# Nanobody substitutions against a Sel1 repeat protein

The target was a Sel1 repeat protein from *Eubacterium cellulosolvens*.

Target sequence: MQARLNFFDQLKSQGVKVEVPKSEKFDLIDKAARGDVEAAFLLAEGYAKGTRDCEKSPEKARKWAGYAAKRGNEDAQRLLLSLGKGKSHRGR

Starting nanobody, numbered sequentially along the chain: QVQLVETGGGLVQPGGSLRLSCTASGFDFDLQFLTWYRQAPGKQRELVAVISPEGEITNYTDSVRGRFTISRDNTKNMVYLQMNSLKPEDTAVYYCNVQLSDSWGQGTQVTVSS

Folding the sequences together gives this model.
């Protein structure tokens, strides 16, 4: 049996009421957290540009783009290079 | 490889409070939904609380809503469960989890007994 339930389906099946803000940001977070690599890229782009209900945050953009890039998303690889121009590498 | 370590359990009287902590290592902690589950003797593991990567969204099973608070500190790779107004029915081993993974720690025992 494959694990097909997302967080919200699993919560509902256990009787938990989920009151989730309706936003593109949250939908992408949920999909990305469940392994949707394209959603992780779109979330990263949203943070990079301040779009898709995301606040503009290069740091969060790098984090999500790195996640997607490790999983082969080419758009995320390009985005990560763009965010890294200036060679700002903080070892955290 | 995900490693999960739960701490903070103990014996407490009804009405008391405990704060559970969980550390997770092995990948990008701050990009993940984090959850708390619990398992009472003879019962299946049940979801208690969930928190989104940036903490924007939290949610709880009905039996703990208003009494338990999930929180996270992404700078320390920690997730917490503050448990107030504890009841005997809260007695269980508590586990944290990352993105509903199949990786589990040993859990931390919470016992609420007068």
């Amino acid at each position: 049996m494959q694990a097909r339930l997302n967080f919200f389906d699993q919560l509902k099946s256990q009787g938990v009421k989920v009151e989730v803000p309706k936003s593109e940001k949250f939908d992408l977070i949920d999909k990305a957290a469940r392994g949707d690599v394209e959603a992780a890229f779109l979330l990263a782009e949203g943070y990079a540009k301040g779009t898709r209900d995301c606040e503009k945050s290069p740091e969060k953009a790098r984090k999500w783009a790195g996640y997607a890039a490790k999983r082969g998303n080419e758009d995320a690889q390009r985005l990560l290079l763009s965010l890294g121009k200036g060679k700002s590498h903080r070892g955290r | 490889q995900v490693q999960l370590v739960e701490t903070g359990g103990g014996l407490v009287q009804p009405g008391g409070s405990l704060r559970l902590s969980c550390t997770a290592s092995g990948f990008d902690f701050d990009l993940q939904f984090l959850t708390w589950y619990r398992q009472a003797p003879g019962k299946q593991r049940e979801l208690v609380a969930v928190i989104s990567p940036e903490g924007e969204i939290t949610n709880y099973t009905d039996s703990v809503r208003g009494r338990f608070t999930i929180s996270r500190d992404n700078t320390k790779n920690m997730v917490y469960l503050q448990m107030n107004s504890l009841k005997p029915e809260d007695t269980a081993v508590y586990y944290c989890n990352v993105q509903l993974s199949d990786s589990w720690g040993q859990g931390t025992q919470v016992t609420v007994s007068s």

All structures and effects on binding below were computed, and none was measured.

## 1. Gln32→Val/Phe33→Leu

In the binder's CDR1, Gln32 had no steady target contact, while Phe33 lay against target Phe7, Phe26, Ile29, Asp30 and Ala33. The variant underperformed the starting design in silico and was dropped. It could not be placed reliably. Leucine may have underfilled the ring's largely nonpolar site, although the valine could also have contributed.

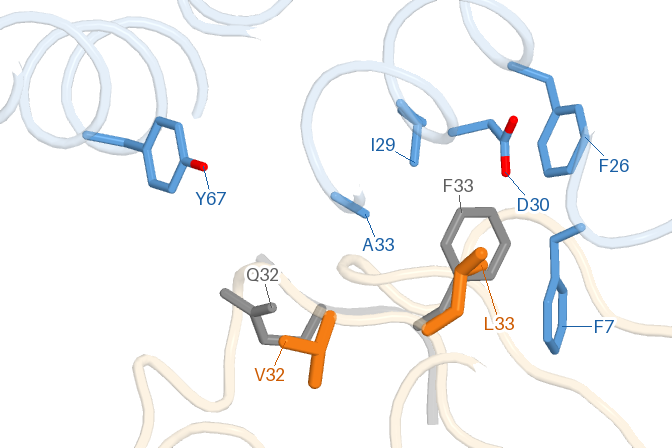
Gln32→Val/Phe33→Leu near target Phe7, Phe26 and Ile29, with old side chains gray, new ones orange and target residues blue. Throughout, dashed lines are the polar contacts of just the one model drawn; some don't hold up in repeat predictions, and the text doesn't count them.

## 2. Pro53→Ile

Pro53 in CDR2 rested on target Ile29 and Trp64. Predicted binding was about unchanged, and the starting sequence remained the working design. Isoleucine touched only Ile29 and the pose shifted: binder Phe33 lost target Ile29 and Asp30, and binder Glu56 lost its salt bridge to target Lys25. The contacts did not explain why these losses cost so little.

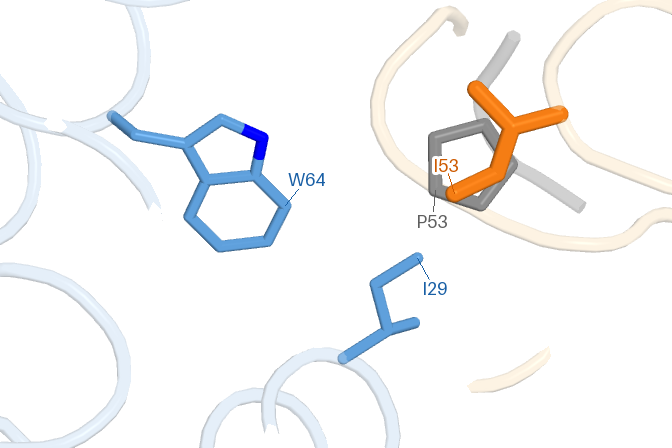
Pro53→Ile with target Ile29 and Trp64.

## 3. Leu31→Ser/Gln99→Asp

Leu31 in CDR1 contacted target Lys63, Trp64 and Tyr67, and Gln99 in CDR3 touched target Ala33. The variant was expected to be a weaker binder and was discarded. Its position on the target was uncertain. Serine probably gave up hydrophobic packing, and aspartate may have been poorly suited to a site near target Asp30.

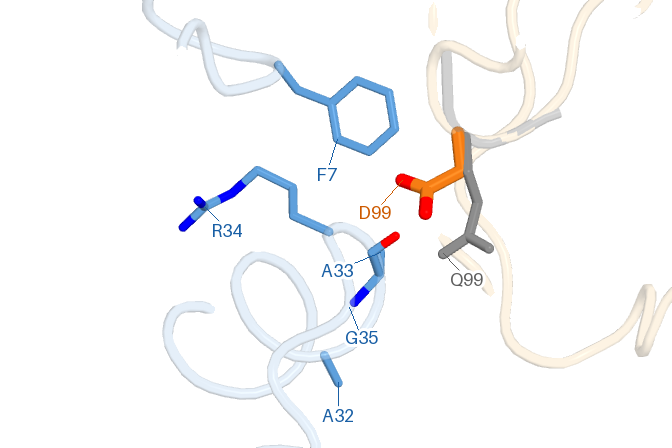
Gln99→Asp, laid onto the earlier pose, with target Phe7, Ala33 and Arg34.

## 4. Gln99→Phe/Leu100→Asp

These CDR3 neighbours touched target Ala33 and Phe7, respectively. The modelled interface deteriorated, so neither substitution was kept. No dependable pose emerged. Possible causes were crowding by the new ring and a charge in place of a nonpolar partner for Phe7.

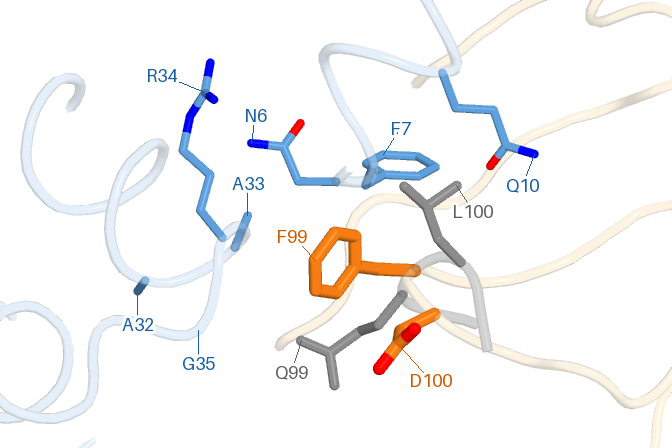
Gln99→Phe/Leu100→Asp with target Phe7, Gln10, Ala33 and Arg34.

## 5. Leu31→Trp/Phe33→Gly

Binder Leu31 lay against target Lys63, Trp64 and Tyr67, and binder Phe33 against the patch around target Phe26 and Ile29. This pair underperformed in silico and was rejected. The binding mode was unresolved. Glycine presumably left the ring's site empty, and tryptophan's own effect could not be separated.

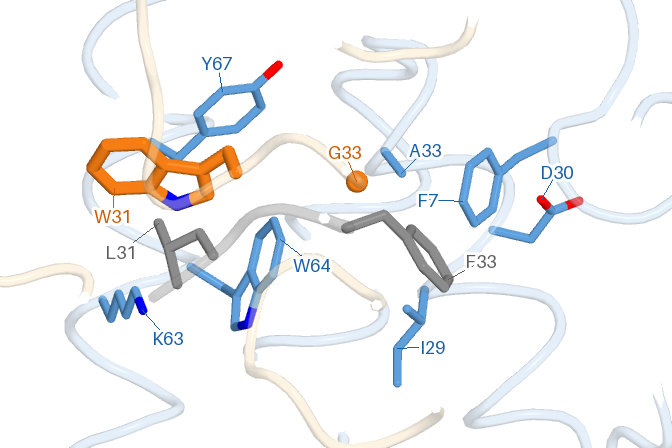
Leu31→Trp/Phe33→Gly with target Phe7, Ile29, Trp64 and Tyr67.

## 6. Phe33→Ser/Thr35→Val

Both CDR1 residues touched target Phe7, with Phe33 extending to target Phe26, Ile29, Asp30 and Ala33. Weaker binding was predicted, and the working design stood. The variant found no reliable placement. Valine is close to threonine in shape, so exchanging the ring for a small polar group seemed the likelier cause.

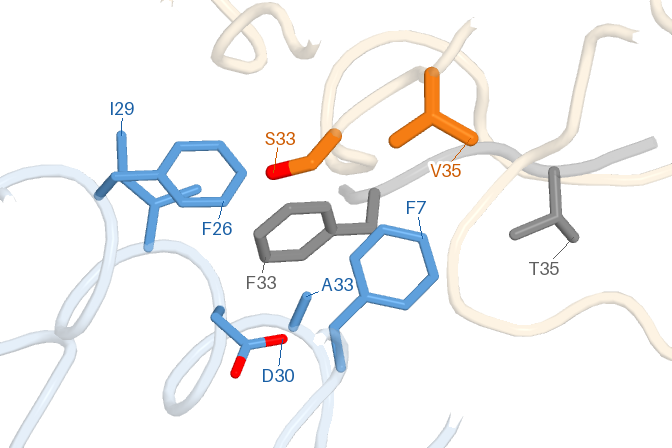
Phe33→Ser/Thr35→Val with target Phe7, Phe26 and Ile29.

## 7. Glu56→Asp

Glu56 in CDR2 formed a salt bridge with target Lys25. The modelled interface improved, and the variant became the working design. Aspartate kept the bridge with a shorter, less flexible side chain, which may have helped. However, it sat near the like charge of target Glu55, and binder Asp30 lost its packing and salt bridge with target Lys63, so the contacts did not clearly account for the gain.

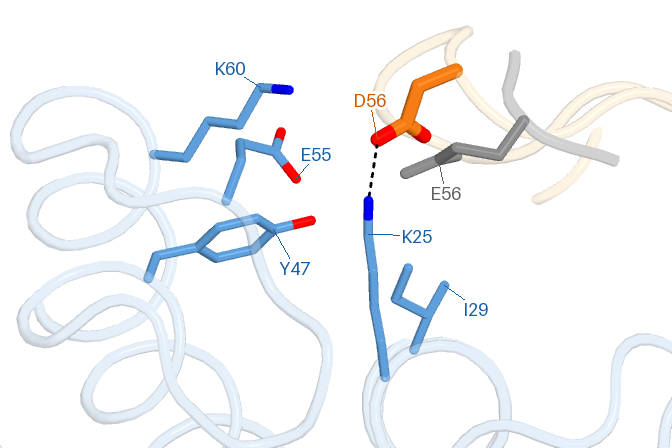
Glu56→Asp with target Lys25, Glu55 and Lys60.

## 8. Phe33→Arg

Binder Phe33 still contacted target Phe7, Phe26, Ile29, Asp30 and Ala33. The arginine variant was expected to be a far weaker binder and was dropped. No credible complex was obtained. Although target Asp30 offered an opposite charge, the mostly nonpolar surroundings probably made arginine costly to bury.

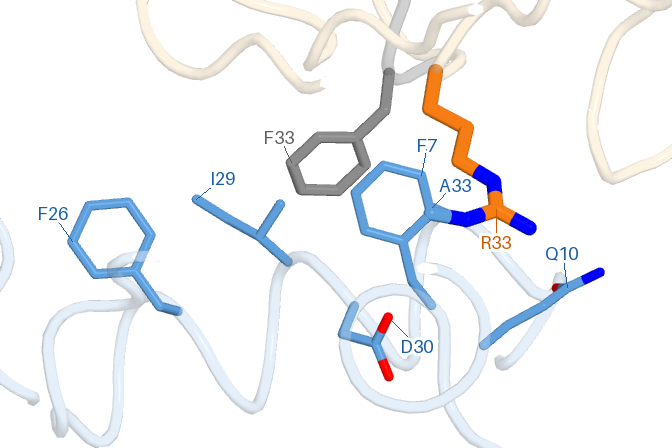
Phe33→Arg with target Phe7, Phe26, Ile29 and Asp30.

## 9. Phe33→Asn

The same ring, seated against target Phe7, Phe26 and Ile29, was exchanged for a small neutral amide. The variant underperformed in silico, and phenylalanine stayed. The pose was again uncertain. Together with the arginine result, this suggested that the site needed nonpolar bulk and that avoiding a charge was not enough.

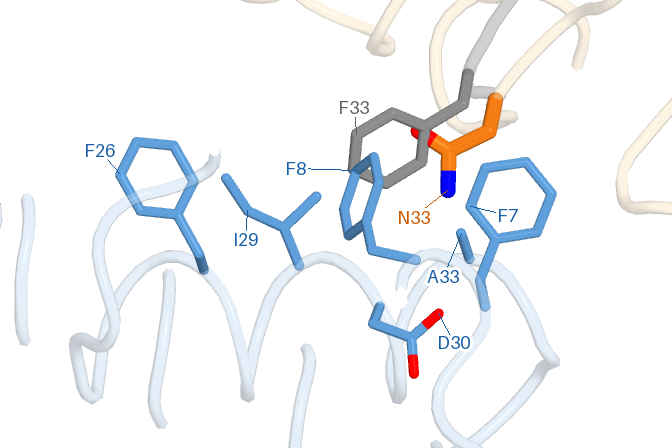
Phe33→Asn with target Phe7, Phe8, Phe26 and Ile29.

## 10. Phe33→Leu/Val50→Ile/Pro53→Tyr

Binder Phe33 occupied its nonpolar patch, while in CDR2 Val50 touched target Phe7 and Pro53 touched target Ile29 and Trp64. The modelled interface deteriorated sharply, and none of these substitutions was carried forward. The nanobody could not be positioned with confidence. Loss of the ring at 33 or crowding by tyrosine at 53 could have been responsible.

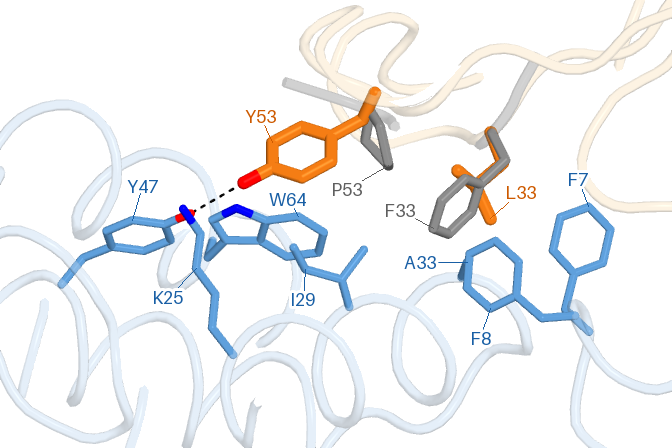
Phe33→Leu/Pro53→Tyr with target Phe7, Ile29 and Trp64.

## 11. Asp30→Tyr/Asn59→Leu

Binder Asp30 in CDR1 made a backbone hydrogen bond to target Lys63. Asn59 in CDR2 touched target Val18 and hydrogen-bonded to the backbone of target Glu19. The variant was expected to bind more weakly and was set aside. Tyr30 made no lasting contact, Leu59 lay against target Phe8 instead, and binder Leu100 reached target Leu11. The new packing apparently did not repay the lost hydrogen bonds.

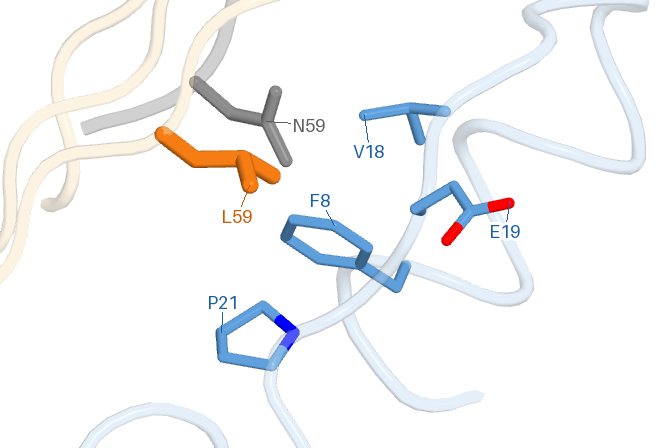
Asn59→Leu with target Phe8, Val18 and Glu19.

## 12. Leu31→Lys/Asp56→Glu/Ile57→Glu

Binder Leu31 contacted target Lys63, Trp64 and Tyr67. In CDR2, Asp56 paired with target Lys25 and Ile57 rested on target Phe26. The variant underperformed by a wide margin in silico and was discarded. Its pose was unresolved. Besides undoing trial 7, it put charges at two hydrophobic contacts, one beside target Lys63, which probably disfavored both.

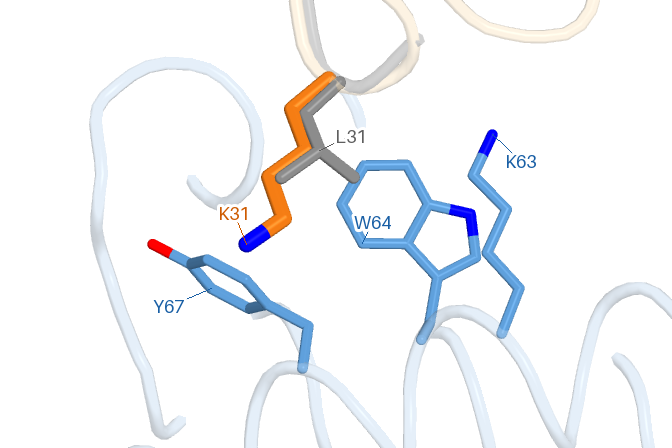
Leu31→Lys, laid onto the earlier pose, with target Lys63, Trp64 and Tyr67.

## 13. Glu54→Arg

Glu54 in CDR2 lay against target Lys60 and Lys63, forming a salt bridge with Lys63 and a hydrogen bond with target Trp64. Far weaker binding was predicted, so glutamate was retained. No trustworthy pose was found. Reversing the charge likely turned attraction to the lysines into repulsion.

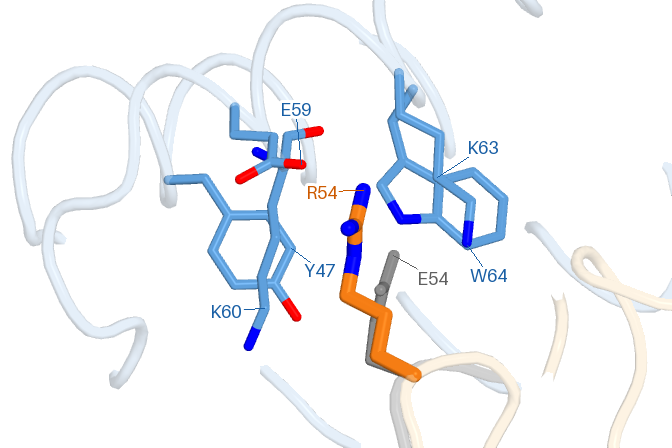
Glu54→Arg, laid onto the earlier pose, with target Lys60, Lys63 and Trp64.

## 14. Pro53→Phe/Glu54→Ile/Ile57→Tyr

Within CDR2, Pro53 touched target Ile29 and Trp64, Glu54 engaged target Lys60, Lys63 and Trp64, and Ile57 touched target Phe26. The modelled interface deteriorated, leaving the working design unchanged. Placement was unreliable. Isoleucine could not reproduce glutamate's polar bonds, and the added rings may have crowded the loop.

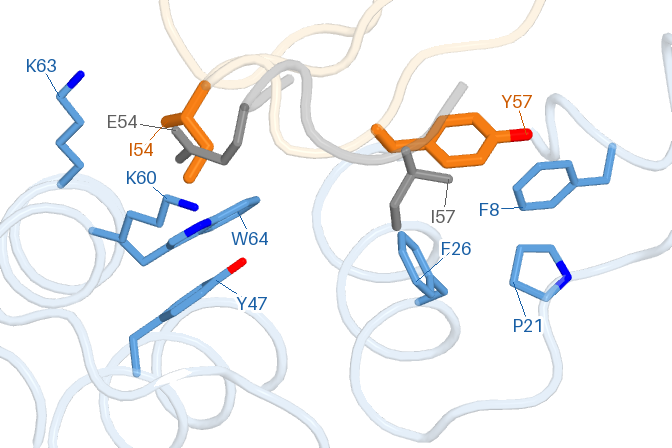
Glu54→Ile/Ile57→Tyr with target Phe26, Lys60, Lys63 and Trp64.

## 15. Leu31→Phe/Val50→Ile

Binder Leu31 contacted target Lys63, Trp64 and Tyr67, and binder Val50 contacted target Phe7. The variant outperformed the working design in silico and replaced it. Phe31 kept the same partners, plausibly offering a broader face to the aromatic rings, while Ile50 touched Phe7 and also reached target Val18. Either modest enlargement could have improved the fit.

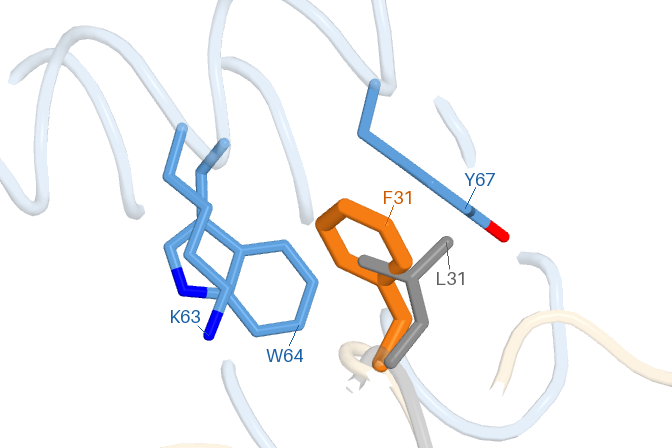
Leu31→Phe with target Lys63, Trp64 and Tyr67.

## 16. Asp30→Gly/Thr58→Leu/Leu100→Tyr

Binder Asp30 made its backbone hydrogen bond to target Lys63, Thr58 in CDR2 had no steady partner, and Leu100 in CDR3 only grazed target Gln10 and Arg34. The variant was expected to be a stronger binder, and all three substitutions entered the working design.

Gly30 preserved the backbone bond, and Leu58 remained without a steady contact. Tyr100 lay against target Phe7, Gln10 and Arg34 and hydrogen-bonded to the Phe7 backbone. Binder Gln32 gained a hydrogen bond to the backbone of target Ala33, and binder Asn59 reached target Phe8, while binder Phe33 and Gln99 lost Ala33. Tyrosine's ring and hydroxyl offered a plausible explanation, but its effect was not isolated.

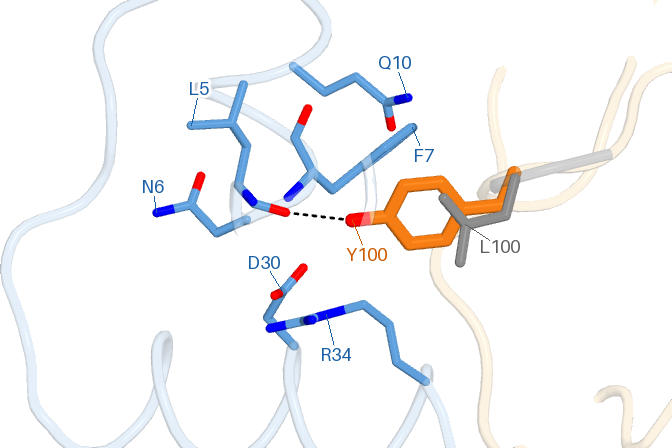
Leu100→Tyr with target Phe7, Gln10, Asp30 and Arg34.

## 17. Gln99→Ala

Gln99 in CDR3 now touched target Phe7 and hydrogen-bonded to target Asp30. The modelled interface improved greatly, and alanine was adopted. Ala99 kept the Phe7 contact without the hydrogen bond. Binder Phe33 gained target Asp30 and lost Phe7, which binder Ile50 picked up. The smaller side chain may have let its neighbours settle more closely, although the contacts alone did not explain so large a gain.

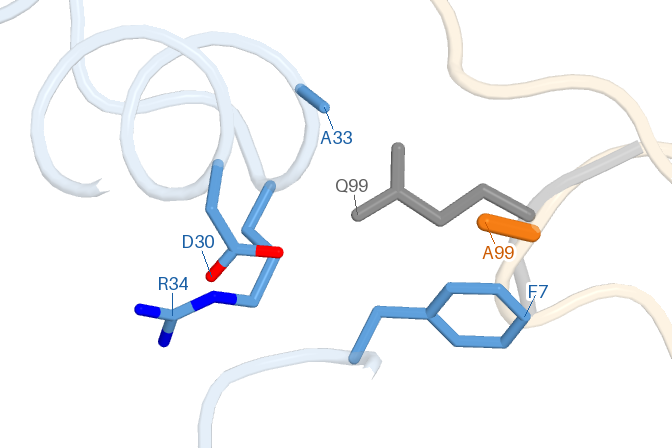
Gln99→Ala with target Phe7, Asp30, Ala33 and Arg34.

## Final design and target preferences

The best design came from trial 17 and carried Asp30→Gly/Leu31→Phe/Val50→Ile/Glu56→Asp/Thr58→Leu/Gln99→Ala/Leu100→Tyr. It far outperformed the start in silico, and its interface was predicted with confidence.

Final sequence: QVQLVETGGGLVQPGGSLRLSCTASGFDFGFQFLTWYRQAPGKQRELVAIISPEGDILNYTDSVRGRFTISRDNTKNMVYLQMNSLKPEDTAVYYCNVAYSDSWGQGTQVTVSS

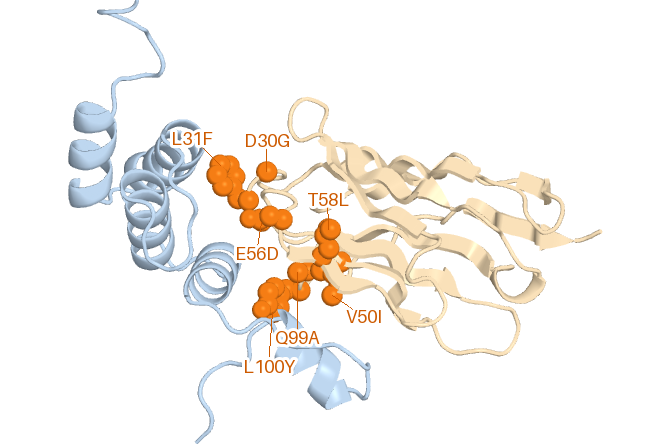
The final complex, with the target pale blue, the binder pale orange and side chains differing from the start as orange spheres.

The predictions favored aromatic binder residues on three helical patches of the target: Phe33 against Phe8, Phe26, Ile29 and Asp30; Phe31 against Lys63, Trp64 and Tyr67; and Tyr100 against Phe7, Gln10 and Arg34, with hydrogen bonds to Asp30 and the Phe7 backbone. The evidence was firmest at 33, where every replacement underperformed. Phe31 and Tyr100 arrived with other substitutions.

Around these rings, the models favored a small residue at binder position 99 and aliphatic side chains at 50 and 57, facing target Phe7, Phe8 and Phe26. They also favored acidic binder residues opposite the target's lysines, with Glu54 at Lys60 and Lys63, and Asp56 at Lys25. Binder position 30 needed no side chain to keep its backbone bond.

The predictions argued most directly against losing the ring at binder position 33 or placing a positive charge at 54. Less certainly, because they were tried only in combination, they disfavored polar or charged residues at 31 and 57, aspartate at 99 or 100, and bulky rings at 30, 53 and 99.